A phenylalanine on a short helix, surrounded by strands and loops, marks this site on the FeS cluster biogenesis domain-containing protein of Paenibacillus larvae. Every structure and binding outcome here comes from computation, and none has been measured.

Target, possibly one domain of the protein: MHLTITEAAERILSPLLQEPSTWLKLVYDIEGCGCAVDGVPTLWLVNECKPTDKIARGSSFDVLYNPKQEIFFEEDIKIDYSKDSKAFTLSSPNQIYSVSINLVNKKHIQN

Starting minibinder: LRVRRRFRNKSRREVYRNADRDYRRIARYFVDRLNYTARGRFDLFYFDGYYYVDLVIDLRKLPN

This is the structural model for those sequences.
């Protein structure tokens, strides 16, 4: 998996990722809220890198992903940030995965 | 499991081809390796200078 993070997205993410024991993880989230499960791409902030995680190539940050979820993504993908919608976006040359990706704090702090 | 995708291209043929290729890639993986059924729905439309396909892939795991 080759993942590009644009300068606009880096500017937002960099302060968050300077904290110790913090990683960015690209997740295909299938945890639905009841009846049907819709898979959605999500960005997680996590405080551990699991042994089963892999690191995507091509970005200035180490971006983790679960190899079992790799099938949901193309080989070349990009994370950008839209100032107009104030949201992260995920796309490839062929498709738009999301125009509004949630950045979710999943760090184990007071659950 | 439902997978939703939106493809965009200036070419009507290419947008459908790209969507169909992604559908086959995902469906083959789940059907052949994981014992799922797969159904794909393609909705082609034009907007603001581009052709789009909304692809919905329904994946259901078969019982053993």
């Amino acid at each position: 998996m080759h993942l590009t993070i644009t300068e606009a997205a880096e500017r937002i993410l960099s302060p968050l990722l300077q904290e110790p024991s913090t990683w960015l993880k690209l997740v295909y989230d299938i945890e639905g809220c009841g009846c049907a499960v819709d898979g959605v791409p999500t960005l997680w902030l996590v405080n551990e890198c699991k042994p089963t995680d892999k690191i995507a190539r091509g970005s200035s940050f180490d971006v983790l992903y679960n190899p079992k979820q790799e099938i949901f993504f193309e080989e070349d993908i990009k994370i950008d940030y839209s100032k107009d919608s104030k949201a992260f976006t995920l796309s490839s040359p062929n498709q738009i995965y999301s125009v509004s990706i949630n950045l979710v704090n999943k760090k184990h702090i007071q659950n | 499991l439902r997978v939703r995708r939106r493809f965009r291209n200036k070419s009507r043929r290419e947008v459908y081809r790209n969507a169909d290729r992604d559908y086959r890639r995902i469906a083959r993986y789940f059907v052949d390796r994981l014992n799922y059924t797969a159904r794909g729905r393609f909705d082609l439309f034009y907007f603001d200078g581009y052709y789009y396909v909304d692809l919905v892939i329904d994946l259901r795991k078969l019982p053993n």

That phenylalanine is target F72, which the binder meets with its first strand and its helix. Each variant is built on the incumbent, the best design so far, and compared with it.

The first variant combines L1A, R4Y and R8H in the first strand with D22N in the helix. L1 rests against target I30 and F72, R4 forms a salt bridge with target D38, R8 grazes target N94, and D22 hydrogen-bonds to target Q95. With these mutations, we see much looser predicted binding. No reliable pose emerges, and losing both hydrophobic bulk and a charge pair may be why.

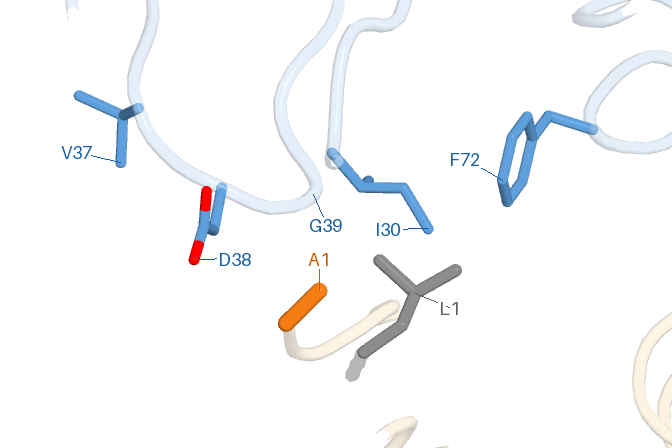
L1A near target I30 and F72, with the old side chain gray, the new one orange and target residues blue. Only one of the repeated predictions is pictured each time, with dashes for its possible hydrogen bonds; a bond that most other predictions lack is treated as absent in the text.

T37S and D58V alter the binder's second and third strands, where neither original residue keeps contact with the target. The resulting binder is predicted to grip about as firmly as the incumbent, which stays. The replacements make no lasting contact either.

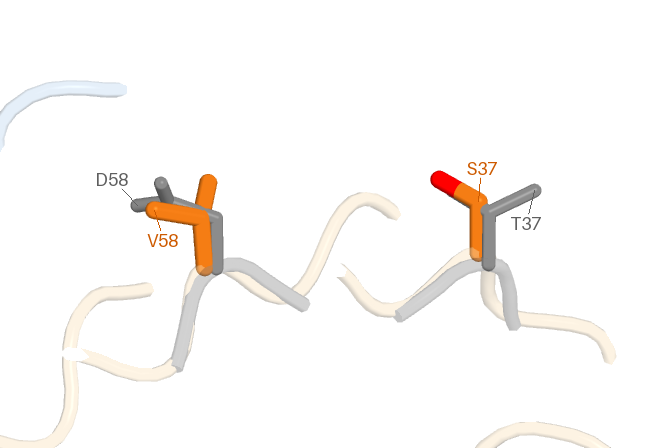
T37S and D58V, with no target residue near enough to draw.

L1T and R2E change the leucine beside target F72 and an arginine that lies against target D38 while pairing its backbone with target V37 and G39. Modelling suggests that they loosen binding. The placement becomes uncertain, perhaps because glutamate repels target D38 or threonine covers less nonpolar surface.

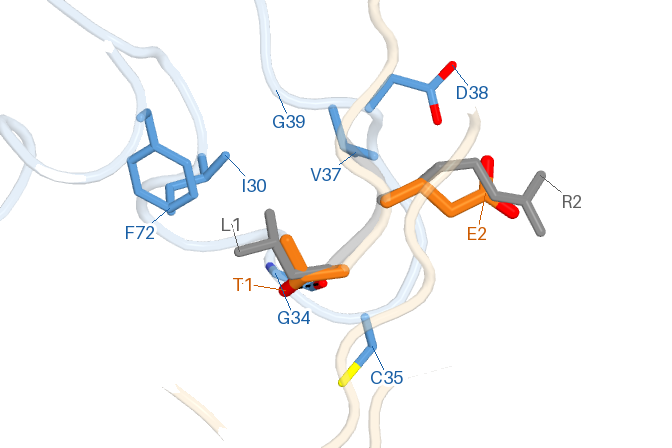
L1T and R2E beside target I30, V37, D38, G39 and F72.

R2T replaces the same arginine, while Y29D replaces a helix tyrosine that leans on target I71. Introducing both gives far looser predicted binding, with no dependable pose. Aspartate is a poor partner for isoleucine, though the lost arginine could matter too.

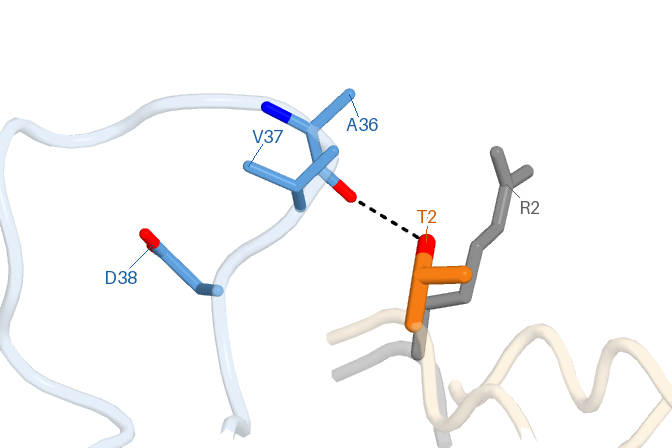
R2T beside target A36, V37 and D38.

Next come F7L, D22S, R25E and I26V. F7 lies against target N94 and Q95, D22 bonds to target Q95, R25 hydrogen-bonds to the backbone of target I71, and I26 brushes that isoleucine. This binder is expected to grip much less firmly. Its position is unresolved; one possible cause is that glutamate cannot donate arginine's hydrogen bond.

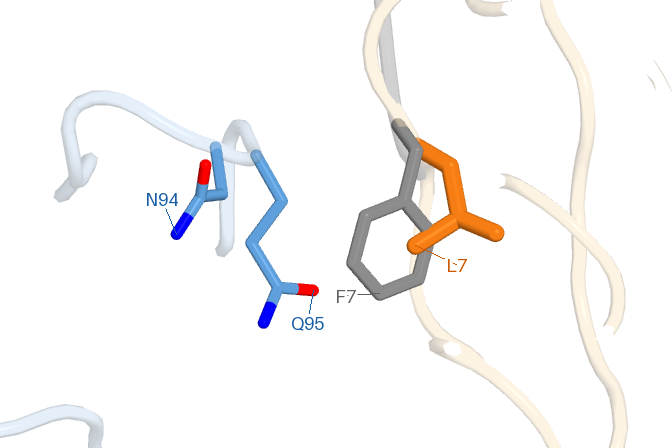
F7L beside target N94 and Q95.

L1Y, R5Q, N18D and R25A involve L1 and R25 again, along with N18, which touches target N94, and R5, which bonds to the backbone of target F72 and lies along target Q95 and Y97. The calculation points to greatly loosened binding. Without a trustworthy pose, these widely spread changes cannot be told apart.

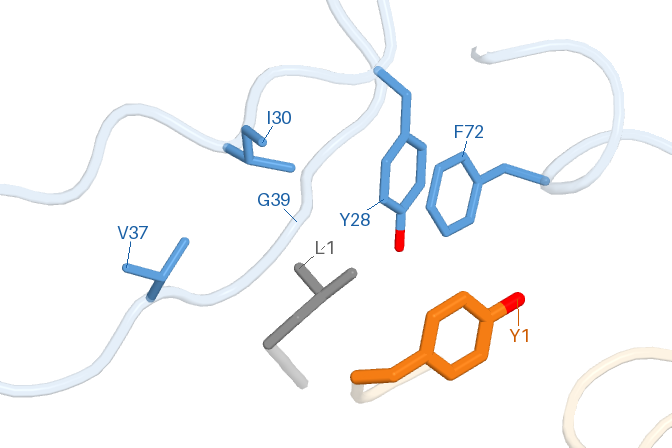
L1Y, overlaid on the earlier pose, near target Y28, I30 and F72.

L1M, F7V, D22S and R25Y revisit the residues facing target F72, N94, Q95 and I71, respectively. With them in place, predicted binding is much looser, and docking is uncertain. Methionine remains hydrophobic, but valine may be too short to stand in for the ring of F7.

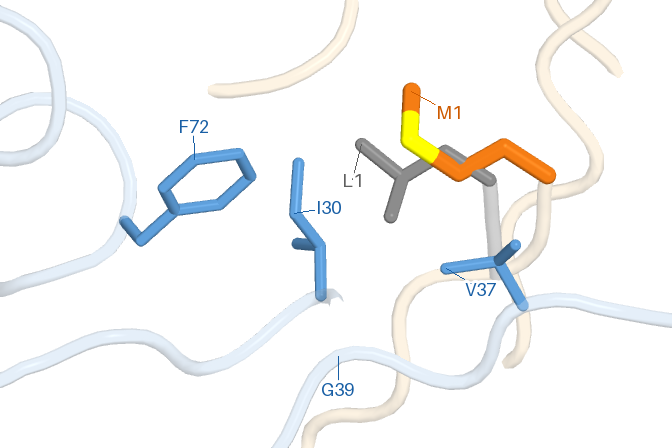
L1M, overlaid on the earlier pose, near target I30 and F72.

L1A, R2Y, R5N and F7M all fall in the first strand, whose original side chains here touch target I30, D38, F72 and Q95, among others. They yield a far weaker predicted grip. No convincing complex forms, plausibly because so much of the strand's contact surface changes together.

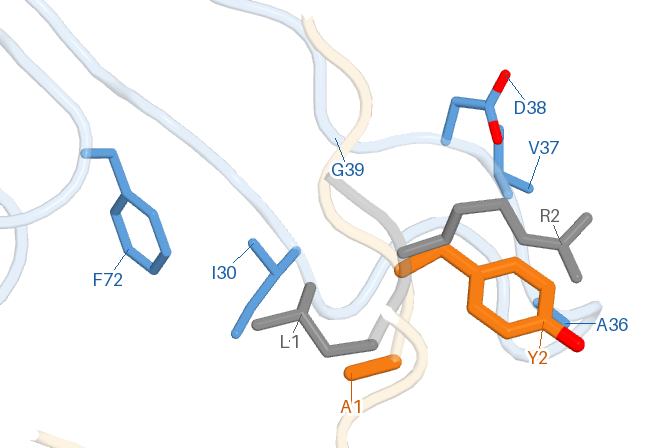
R2Y and L1A near target I30, V37, D38 and F72.

In the helix, R21I replaces a residue that skims target N94, and F30D replaces a ring nestled against target I71 and F72. Modelling suggests that the pair loosens binding sharply. The pose is unreliable, and placing a charge against nonpolar side chains is the likelier cause.

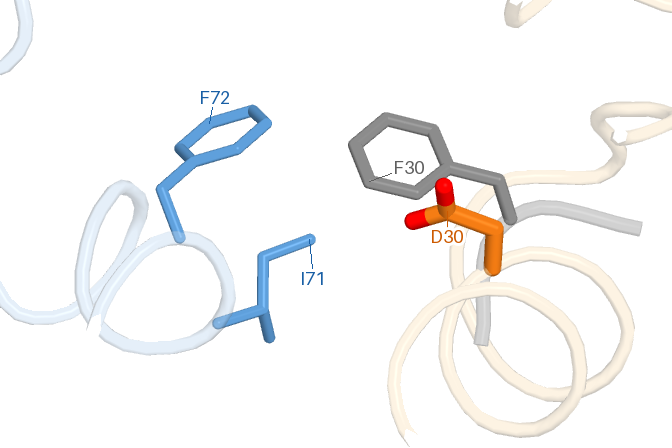
F30D beside target I71 and F72.

I26D and F30M change that same ring and its helix neighbor, which lightly touches target I71. If we introduce them, we see much looser predicted binding, without a settled pose. Aspartate may be costly beside this hydrophobic patch, so methionine cannot be judged separately.

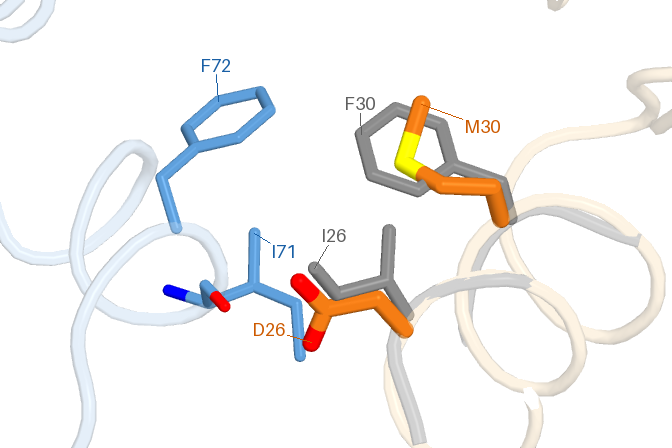
F30M and I26D, overlaid on the earlier pose, near target I71 and F72.

R5Q and F30Y alter two residues that both reach target F72, one by a backbone hydrogen bond and one by packing. The binder is predicted to hold less firmly than the incumbent. Its placement is doubtful; the added hydroxyl may suit the patch poorly, but glutamine could also contribute.

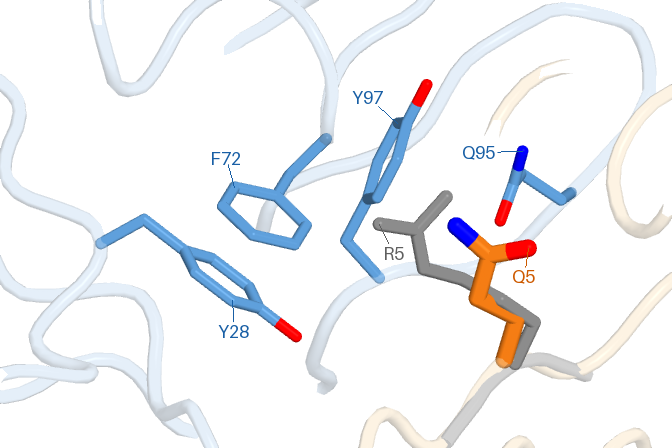
R5Q among target Y28, F72, Q95 and Y97.

R8M and F30W pair a change at the fringe, by target N94, with another against target I71 and F72. The computed result is looser binding. No clear pose is found, and tryptophan may be too bulky for the space phenylalanine fills.

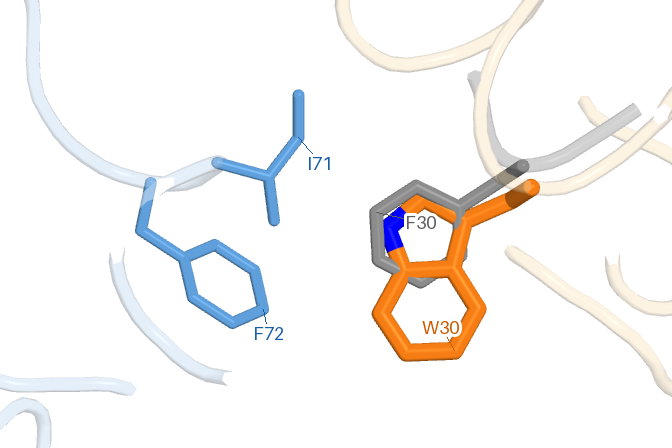
F30W beside target I71 and F72.

R5G removes the side chain that bonds to target F72 and lies along target Q95 and Y97, while K10R changes a loop residue with no lasting target contact. Introducing them gives much tighter predicted binding, and this variant becomes the incumbent. G5 only grazes target Q95, R10 stays clear, and R25 gains a hydrogen bond to the backbone of target F73. Removing a long side chain may let the helix settle better, although neither mutation is tested alone.

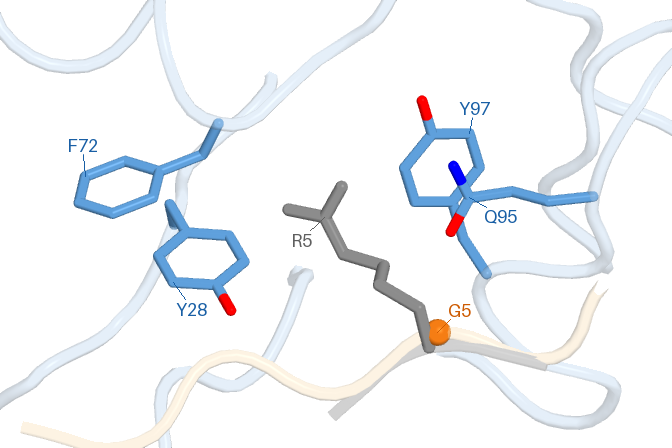
R5G among target Y28, F72, Q95 and Y97.

N18H and D22E change the helix where N18 touches target N94 and D22 bonds to target Q95, close to the like-charged target E74. The predicted grip is about as firm as before, so the incumbent stays. H18 adds a hydrogen bond to target N94, while E22 gives up target Q95 and lies against target E74. R25 loses its bond to target F73. Gains and losses may roughly cancel.

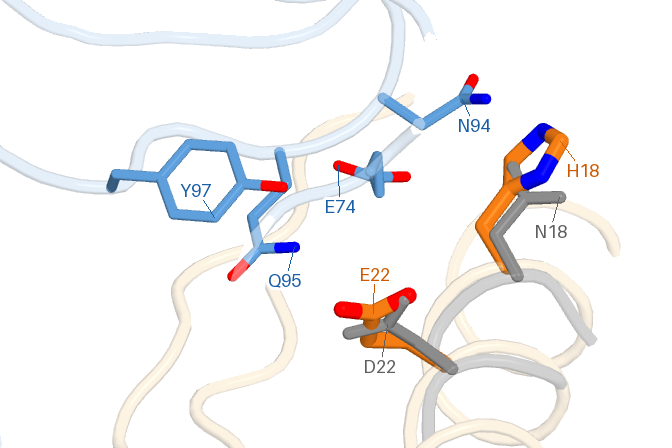
D22E and N18H near target E74, N94, Q95 and Y97.

R6M alters a residue that pairs its backbone with target I96, and I26R, Y29L and F30V rework the helix face over target I71 and F72. Modelling suggests that they loosen binding greatly, leaving no credible pose. Since methionine retains the backbone groups, shrinking both rings and adding a charge seems the likelier explanation.

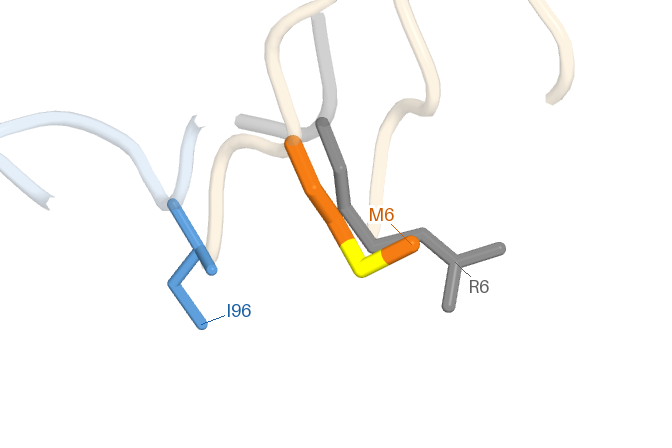
R6M beside target I96.

T37S and D58V return alongside Y46R and Y50H, all in the binder's second and third strands and without steady target contact. With these mutations we see tighter predicted binding, and the variant becomes the incumbent. The new side chains also stay off the target, so their contacts do not explain the gain. T37S and D58V made little difference earlier, which hints at the tyrosine replacements, but the background has changed too.

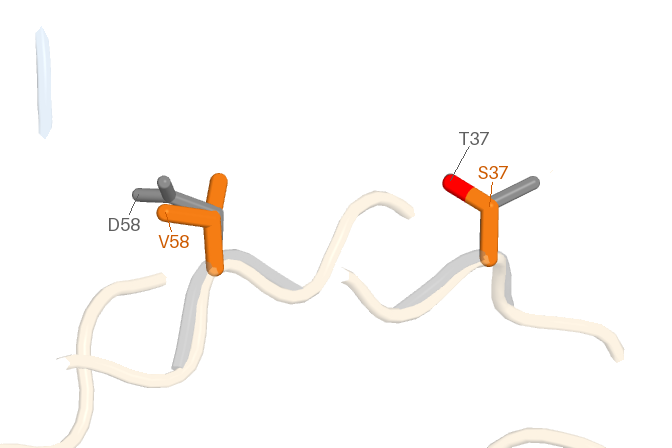
T37S and D58V, with no target residue close enough to show.

F7Y and R21Y change the ring against target N94 and Q95 and the arginine skimming target N94. They yield a binder expected to grip less firmly, so the incumbent stays. Y7 hydrogen-bonds to target Q95 but no longer lies against target N94, and Y21 has no lasting contact. D22 now presses on target E74, and R25 loses its bond to target F73. The new hydrogen bond apparently does not offset these shifts.

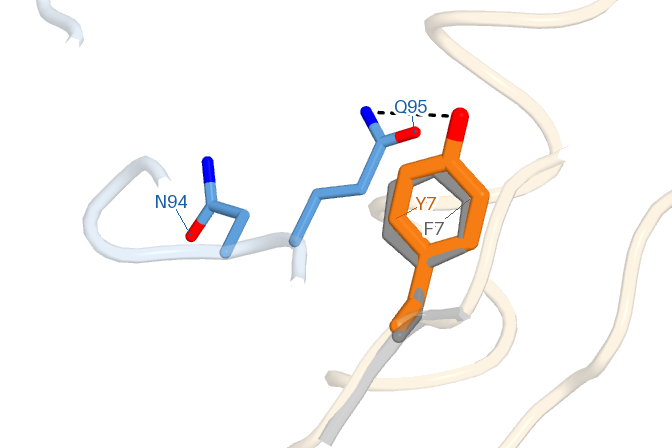
F7Y beside target N94 and Q95.

The best design overall carries R5G, K10R, T37S, Y46R, Y50H and D58V. Its interface is modelled with confidence, and its predicted binding is far stronger than the starting design's.

Final minibinder: LRVRGRFRNRSRREVYRNADRDYRRIARYFVDRLNYSARGRFDLFRFDGHYYVDLVIVLRKLPN

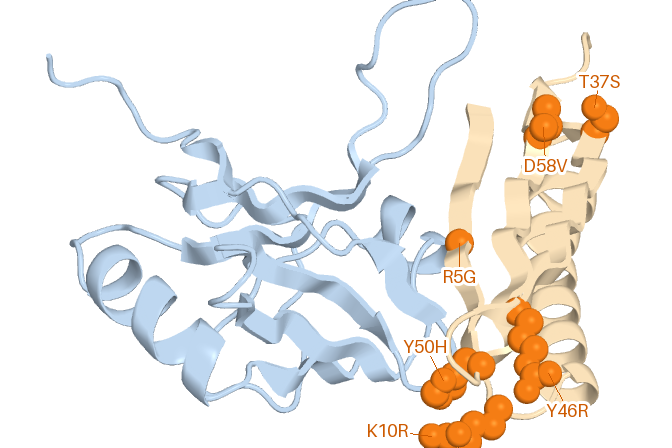
The final complex, with the target pale blue, the binder pale orange and mutated side chains as orange spheres.

The predictions favor a first strand that pairs its backbone with the target, through R2 to target V37 and G39, R6 to target I96, and R8 to target N94. They favor hydrophobic side chains around target F72: L1 also covers target I30, V3 reaches target Y28, and the rings of Y29 and F30 cover target I71. Every variant changing L1 or F30 fares worse, though always with other mutations present.

Among polar partners, the preferred design keeps R2 and R4 by the acidic target D38, and R25 donating hydrogen bonds to the backbone of target I71 and F73. F7 lies against target N94 and Q95, which hydrogen-bond to N18 and D22, respectively. Binder position 5 needs no side chain, at least alongside K10R. The models argue against acidic residues facing target D38 or the I71 and F72 patch, and against trading away packing just to add a hydrogen bond.